Researcher: The binder covers a mostly helical patch, edged by loops, on a bacterial mycothiol-dependent maleylpyruvate isomerase metal-binding domain-containing protein.

The target sequence is: MAEAQQIESLIAALDQSVKAGVAYFRGPGSHTTVTVGRWEARHVLCHLVWWHQVTAEGIESVNKGGAPYRIYASVDEMNARAAGRQAGLSIEQLAQRVEQHQASLAQAARACADPNATVLVMGDGSGRSVVQRLEAMTAHWNEHVKELQTLSAA

The starting minibinder, 80 residues long, is: QVDIPRQIELSAKENPSEADKREIEKLMKPLEEYLKKAKAELEAKERAGDFGPKVRADREEYLYKLELYFYFLRRLRELQ

Predicted starting complex, target first:
């Protein structure tokens, strides 16, 4: 009961951050040339799409008694791979992908038996639970979108 | 052997020929070999505690070429 309420609150927070972030990318973010380090704004959306996908897959796997999703390289390497795999996709295509993956992620998180079980293993071998992923992804959306909005004149 | 500009040119074509597709595939091999070598060299330097400007620059170049490699790979799959 209390764990289910915690999960619903964390899903709602992530849903809100995704909705706000997608609105930015569909609006001002669709035309910005602002970069975050080496990454153009659309590259930020590329890696968010991928992180939602692998988080959903990890939770779904563990719900079925399978292994967590394993990240076998650094975050920077995985982000570069995600950007390459999604090169040439429009902002609208990326927005639709992340919305689909967030829906899958939310459904999987609601179905999880133990929200503290490891669902993702990072390149350094450290594990991440459903709770940790929901919190981290909410923070990542908020940080990246805020950073892009701060650097943008529009 | 690595020829990024040529591989970008070919991969960006809307309707590449069969010869273009074969050339994209051919160029993948030296790029793969570069990526394996560069990753191993960067890991060795990092294990030795070397995070200096040259290592950071080499890492940026590695990540750039890694991104392009996955773009080329996706384009090949689309052209199947």
């Amino acid at each position: 009961m209390a764990e289910a309420q915690q999960i619903e609150s964390l899903i709602a927070a992530l849903d809100q951050s995704v909705k706000a972030g997608v609105a930015y990318f569909r609006g001002p973010g669709s035309h910005t040339t602002v970069t975050v380090g080496r990454w153009e704004a659309r590259h930020v959306l590329c890696h968010l799409v991928w992180w939602h996908q692998v988080t959903a897959e990890g939770i779904e796997s563990v719900n079925k008694g399978g292994a967590p999703y394993r990240i076998y390289a650094s975050v920077d390497e995985m982000n570069a791979r995600a950007a390459g795999r999604q090169a040439g996709l429009s902002i609208e295509q990326l927005a639709q992908r992340v919305e689909q993956h967030q829906a899958s992620l939310a459904q999987a998180a609601r179905a999880c038996a133990d929200p503290n079980a490891t669902v993702l293993v990072m390149g350094d071998g450290s594990g991440r639970s459903v709770v940790q992923r929901l919190e981290a992804m909410t923070a990542h959306w908020n940080e990246h979108v805020k950073e892009l909005q701060t650097l943008s004149a529009a | 052997q690595v020829d990024i500009p040529r591989q970008i040119e070919l991969s960006a074509k809307e309707n590449p020929s069969e010869a273009d597709k074969r050339e994209i595939e051919k160029l993948m091999k030296p790029l793969e070999e570069y990526l394996k070598k560069a990753k191993a060299e960067l890991e060795a330097k990092e294990r030795a505690g070397d995070f200096g400007p040259k290592v950071r620059a080499d890492r940026e170049e590695y990540l750039y070429k890694l991104e392009l490699y996955f773009y080329f790979l996706r384009r090949l799959r689309e052209l199947q």

How do they meet?

Modeller: Every structure and binding effect here is computed rather than measured. The binder's third helix lies along the target's helical stretch from D76 to R85, which runs from acidic residues through small alanines and a glycine flanked by arginines. Target R38, W39 and H43 lie alongside. Each design is compared with the reference, the best so far, beginning with the starting sequence.

Researcher: What does Y62K do in the binder's third helix?

Modeller: It ranks far lower. Binder Y62 hydrogen-bonds to target E77 and rests against it, whereas the lysine design cannot be placed reliably on the target. A complementary charge apparently cannot replace the ring and its hydroxyl, so Y62 stays.

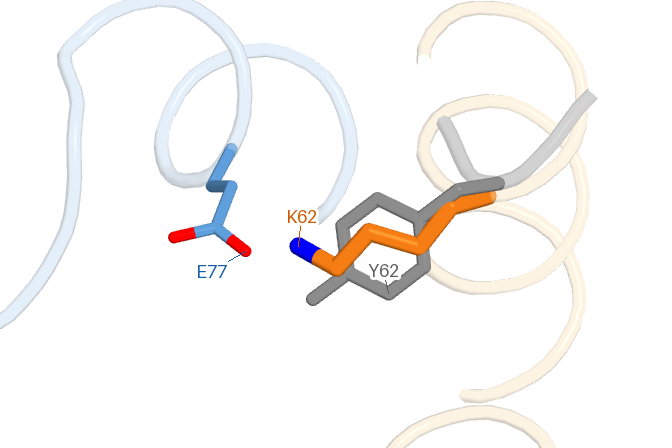
Y62K is laid onto the reference pose near target E77, with the old side chain gray, the new one orange and target residues blue. Only one of the repeated predictions is pictured each time, with dashes for its possible hydrogen bonds; the description keeps to bonds found in a majority of the models.

Researcher: And E67F, further along that helix?

Modeller: The predicted effect is large and positive, making this the reference. Binder E67 hydrogen-bonds to target H43 and touches A80 and A83. Phenylalanine gives up the hydrogen bond but packs against all three, plus target W39, G84 and A87. The small residues there probably leave room for a flat ring. Binder E61 and Y64 also gain contacts with target R38, while binder R74 loses its hydrogen bond to the A87 backbone.

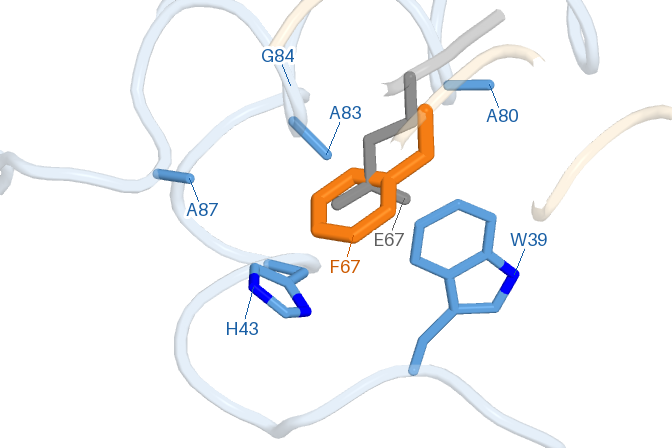
E67F is shown with target W39, H43, A80, A83, G84 and A87.

Researcher: How does E60Q fare, earlier in the helix?

Modeller: It underperforms in silico and is dropped. Binder E60 forms a salt bridge with target R38 in the starting design but only grazes it in the reference, and glutamine makes no lasting contact. The negative charge may still help at a distance.

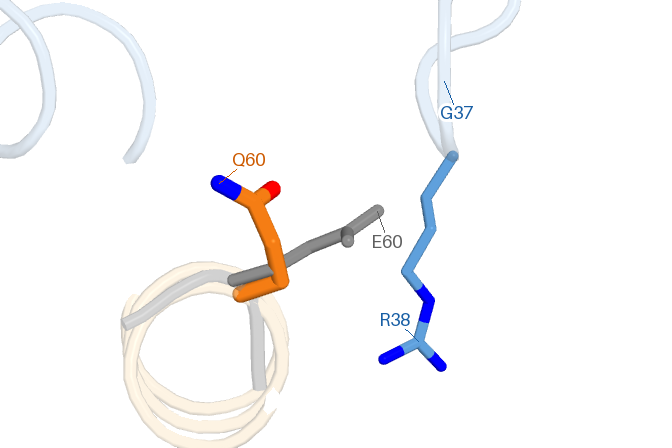
E60Q is shown near target G37 and R38.

Researcher: What about E32R in the second helix together with Y71K in the third?

Modeller: The pair is computed to be strongly unfavorable, so the reference stands. Binder E32 has no stable target contact, and Y71 lies against target G84 and A87. With both mutated, no dependable pose emerges, and this design alone cannot assign the blame.

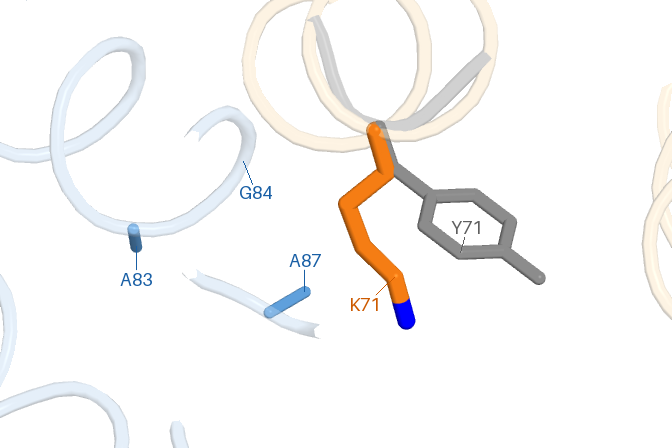
Y71K is laid onto the reference pose beside target A83, G84 and A87.

Researcher: What happens with Y62R?

Modeller: That design is expected to be a much weaker binder and is set aside. Arginine forms a salt bridge with target E77, but the tyrosine's packing disappears, as does binder L63's contact with the same residue. Taken with the lysine result, this suggests that fit against E77 matters more here than opposite charge.

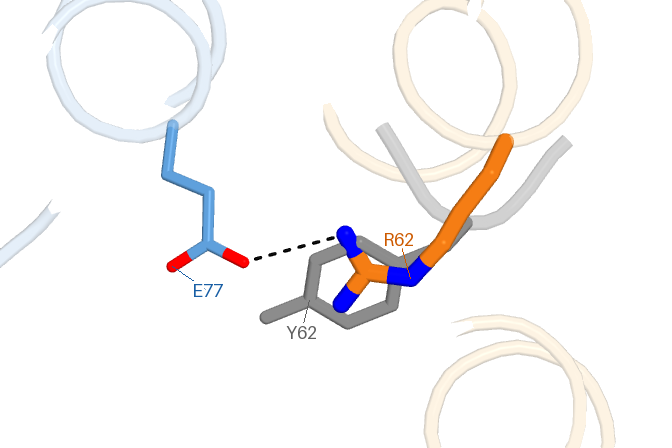
Y62R is shown with target E77.

Researcher: And F67L?

Modeller: It ranks far lower, so F67 remains. Leucine still touches target H43, A80, A83 and G84, but misses W39 and A87. The binder shifts, and its R74 stops packing against target R85. A smaller, branched side chain seems a poor substitute for the ring, although both are hydrophobic.

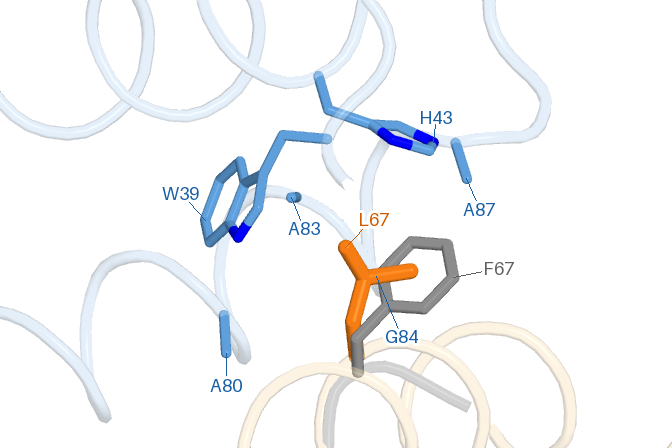
F67L is shown among target W39, H43, A80, A83, G84 and A87.

Researcher: What does Y71K do by itself?

Modeller: It outperforms the reference in silico and replaces it. Lysine lies against target G84 and A87 just as tyrosine does, so the contacts do not explain the gain. The earlier pair's poor showing now points to E32R, alone or in combination.

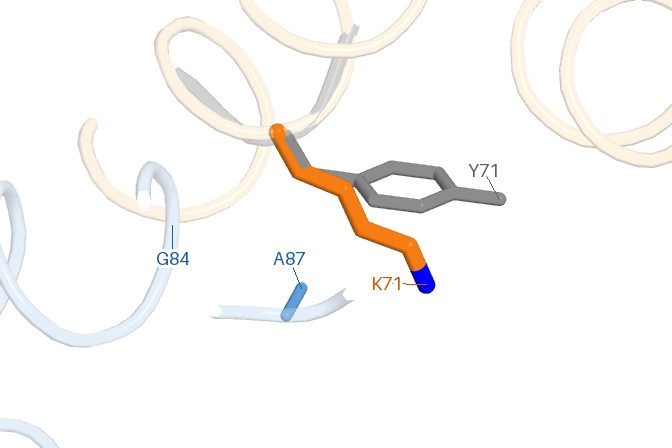
Y71K is shown against target G84 and A87.

Researcher: How about L66V, in the middle of the third helix?

Modeller: The predicted effect is strongly negative, and L66 is kept. Leucine touches target E77, A80 and R81, while valine holds no steady contact and the binder changes position. Valine is shorter and less suited to helices, either of which could unsettle the interface.

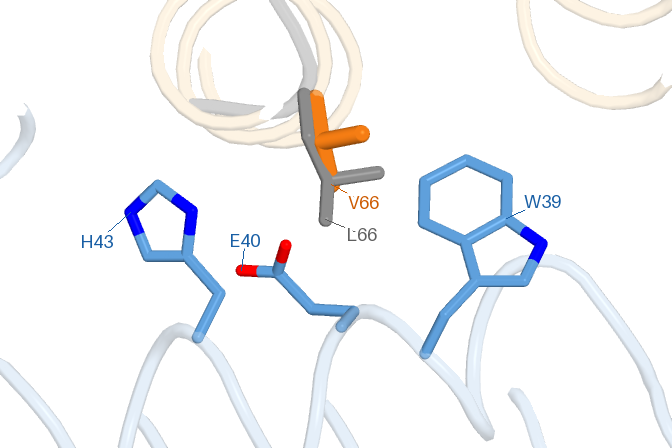
L66V is shown near target W39, E40 and H43, with the old binder laid onto the new pose.

Researcher: And R59M with Y62K, both in that helix?

Modeller: Together they rank far lower, and neither is retained. In the reference, binder R59 forms a salt bridge with target D76, and Y62 engages target E77. The mutated binder has no reliable placement. Y62K alone has that effect on the starting design, so the cost of R59M is unknown.

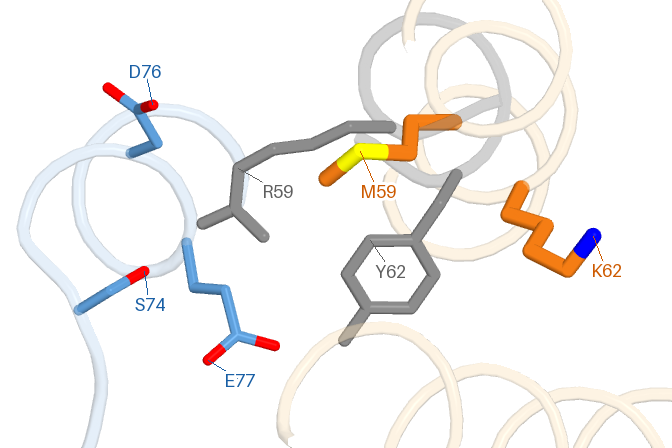
R59M and Y62K are laid onto the reference pose by target S74, D76 and E77.

Researcher: What does R74A do, toward the helix's end?

Modeller: It is computed to be favorable and joins the reference. Alanine touches target R85, as the arginine does. Removing a positive charge beside that target arginine plausibly eases repulsion while preserving the contact.

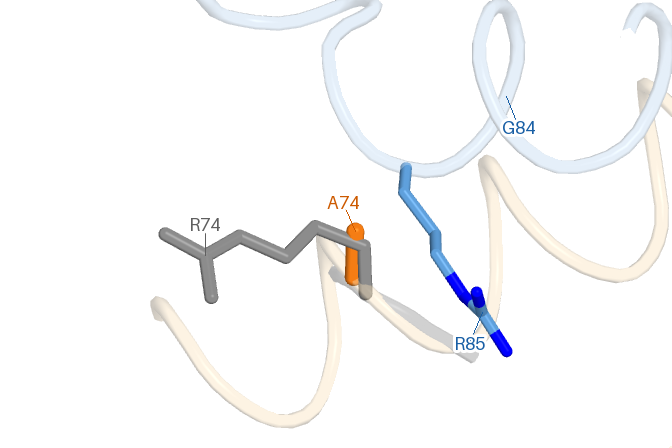
R74A is shown beside target G84 and R85.

Researcher: And K39R, in the second helix?

Modeller: It ranks about the same, so K39 stays. Both side chains form a salt bridge with target E77. Arginine also packs against it, with no evident benefit, suggesting that either positive residue serves.

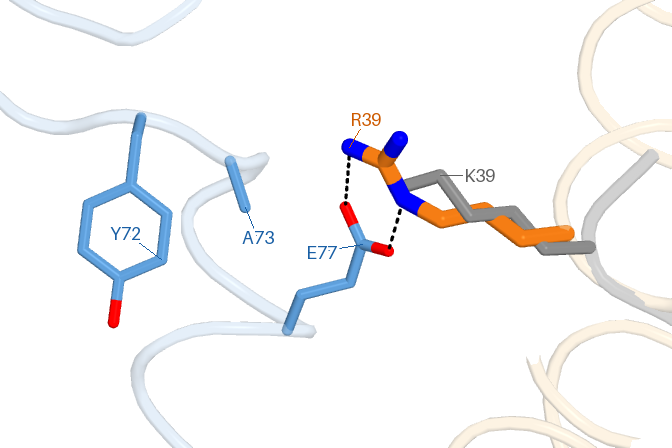
K39R is shown with target Y72, A73 and E77.

Researcher: Back in the third helix, what about L63M?

Modeller: It underperforms badly in silico and is discarded. Methionine touches target D76 and E77 just as leucine does, but binder R59 loses a hydrogen bond to target S74. The more flexible chain may support this region less well, though the contacts hardly account for so large a drop.

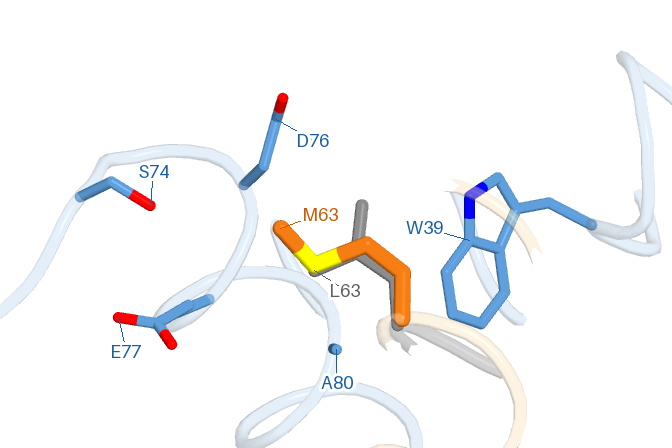
L63M is shown with target W39, S74, D76, E77 and A80.

Researcher: How does F67W compare?

Modeller: It is expected to be a weaker binder, leaving the reference unchanged. Tryptophan keeps the contacts with target W39, H43, A83 and G84 but loses A80. Its larger ring system may sit less snugly on this patch.

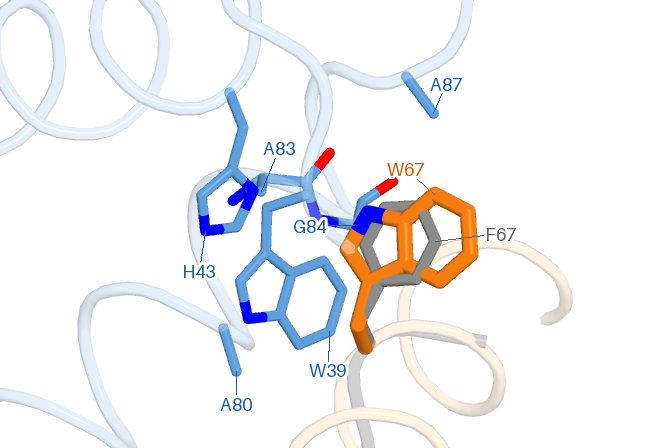
F67W is shown among target W39, H43, A80, A83, G84 and A87.

Researcher: What about E61R and F70V together, both in the third helix?

Modeller: The predicted effect is large and negative, so neither carries forward. Binder E61 pairs with target R38, and F70 covers target R81, G84 and R85. Neither replacement holds a contact. The binder moves, and its Y62, Y64 and F67 lose packing against target E77, R38 and A80, respectively. Charge repulsion and loss of the ring are both plausible causes, which this design cannot separate.

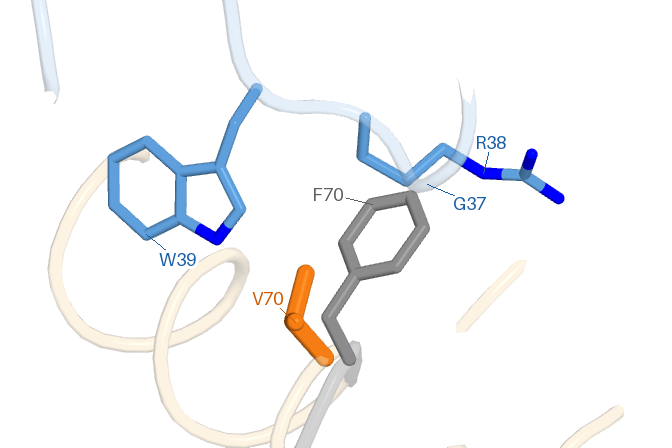
F70V is shown near target G37, R38 and W39, with the old binder laid onto the new pose.

Researcher: And F67E, restoring the starting residue?

Modeller: It ranks lower, and F67 stays. Glutamate hydrogen-bonds to target H43, touches A80 and A83 and forms a salt bridge with R38, but misses W39 and G84. Binder E61 and Y64 also lose hold of target R38. The polar bonds may partly make up for the missing ring, which leucine cannot do.

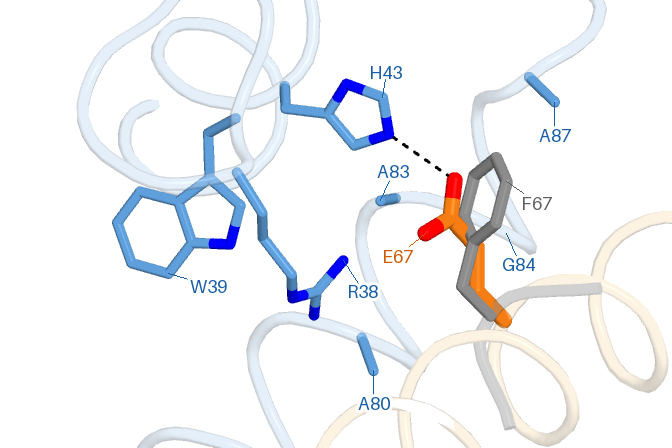
F67E is shown with target R38, W39, H43, A80, A83, G84 and A87.

Researcher: What does K71F do?

Modeller: It is computed to be unfavorable, so K71 remains. Both residues touch target G84 and A87, and binder F67 even regains contact with A87, so the contacts leave the result unexplained. Since lysine outranks both tyrosine and phenylalanine, this position may suit a flexible, charged side chain.

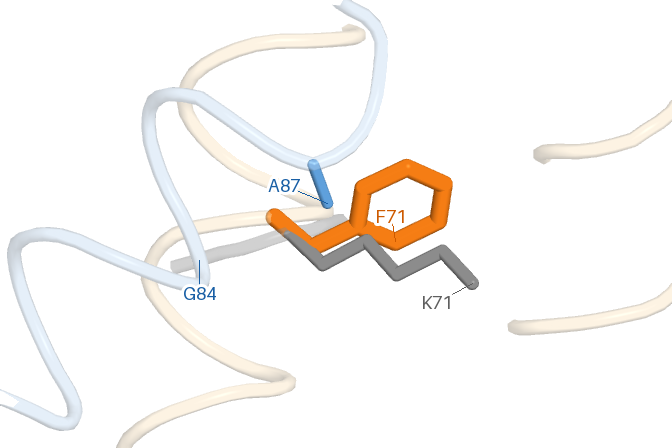
K71F is shown against target G84 and A87.

Researcher: And Y64F with F70Y, on the same helix?

Modeller: The predicted effect is neutral, and the reference stands. Binder residue 64 still lies against target R38, and residue 70 against R81, G84 and R85. Binder L66 loses contact with target R81, and binder R77 comes near the like-charged target R85. Keeping the rings may matter more than their hydroxyls, although opposing effects could cancel.

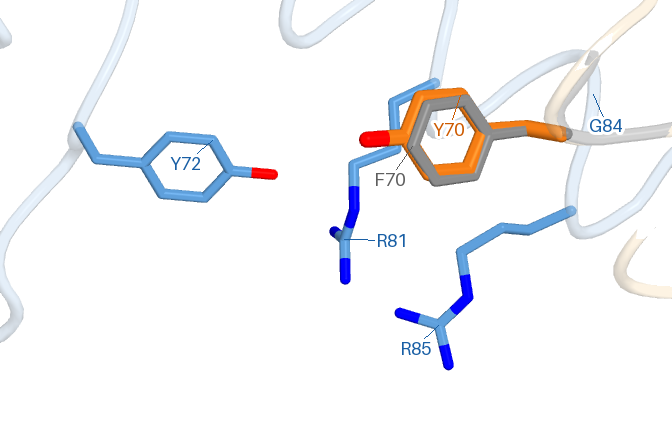
F70Y is shown with target Y72, R81, G84 and R85.

Researcher: What about L73E and R77E, near the binder's C-terminus?

Modeller: This design outperforms the reference in silico, and both mutations are kept. Neither original residue has a steady target contact, whereas both glutamates form salt bridges with target R85. Binder L66 loses its contact with target R81. Charge pairing probably explains the gain, but neither mutation can be credited separately.

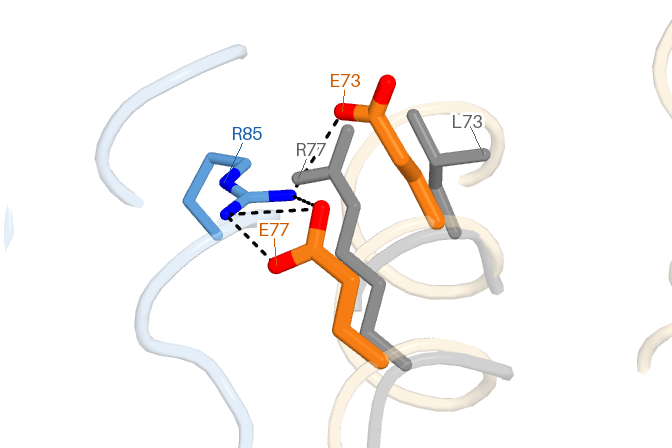
L73E and R77E are shown with target R85.

Researcher: Which design ranks highest overall?

Modeller: The one carrying E67F, Y71K, L73E, R74A and R77E. It ranks far higher than the start, and its interface is predicted with confidence.

Its sequence is: QVDIPRQIELSAKENPSEADKREIEKLMKPLEEYLKKAKAELEAKERAGDFGPKVRADREEYLYKLFLYFKFEARLEELQ

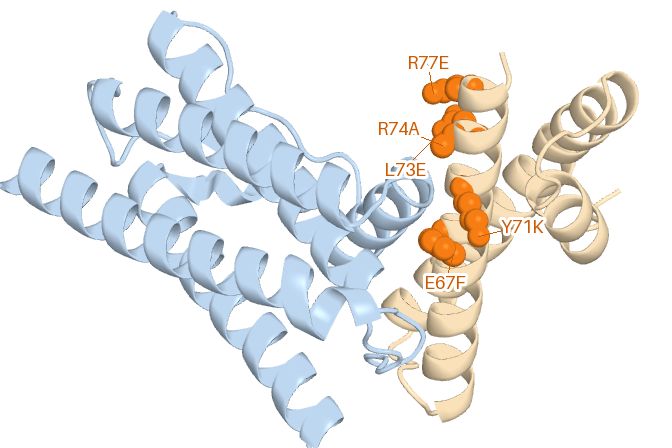
The whole final complex shows the target in pale blue and the binder in pale orange, with side chains that differ from the start as orange spheres.

Researcher: So what does this target want from a binder?

Modeller: The predictions favor a helix with a closely fitted hydrophobic center and complementary charges around it. At the center, they favor binder F67 over target W39, H43 and the small residues nearby, Y62 against target E77, and leucines at binder positions 63 and 66. Rings at binder positions 64 and 70 lie against target arginines, though the evidence for them comes from paired mutations.

Around that center, the favored design places a positive residue at binder position 39 by target E77, a glutamate at 61 by target R38, and lysine at 71. Near target R85, it has alanine at binder position 74 and glutamates at 73 and 77.

The predictions disfavor a positive charge at binder position 62, methionine at 63, valine at 66, leucine, tryptophan or glutamate at 67, tyrosine or phenylalanine at 71, and arginine at 74.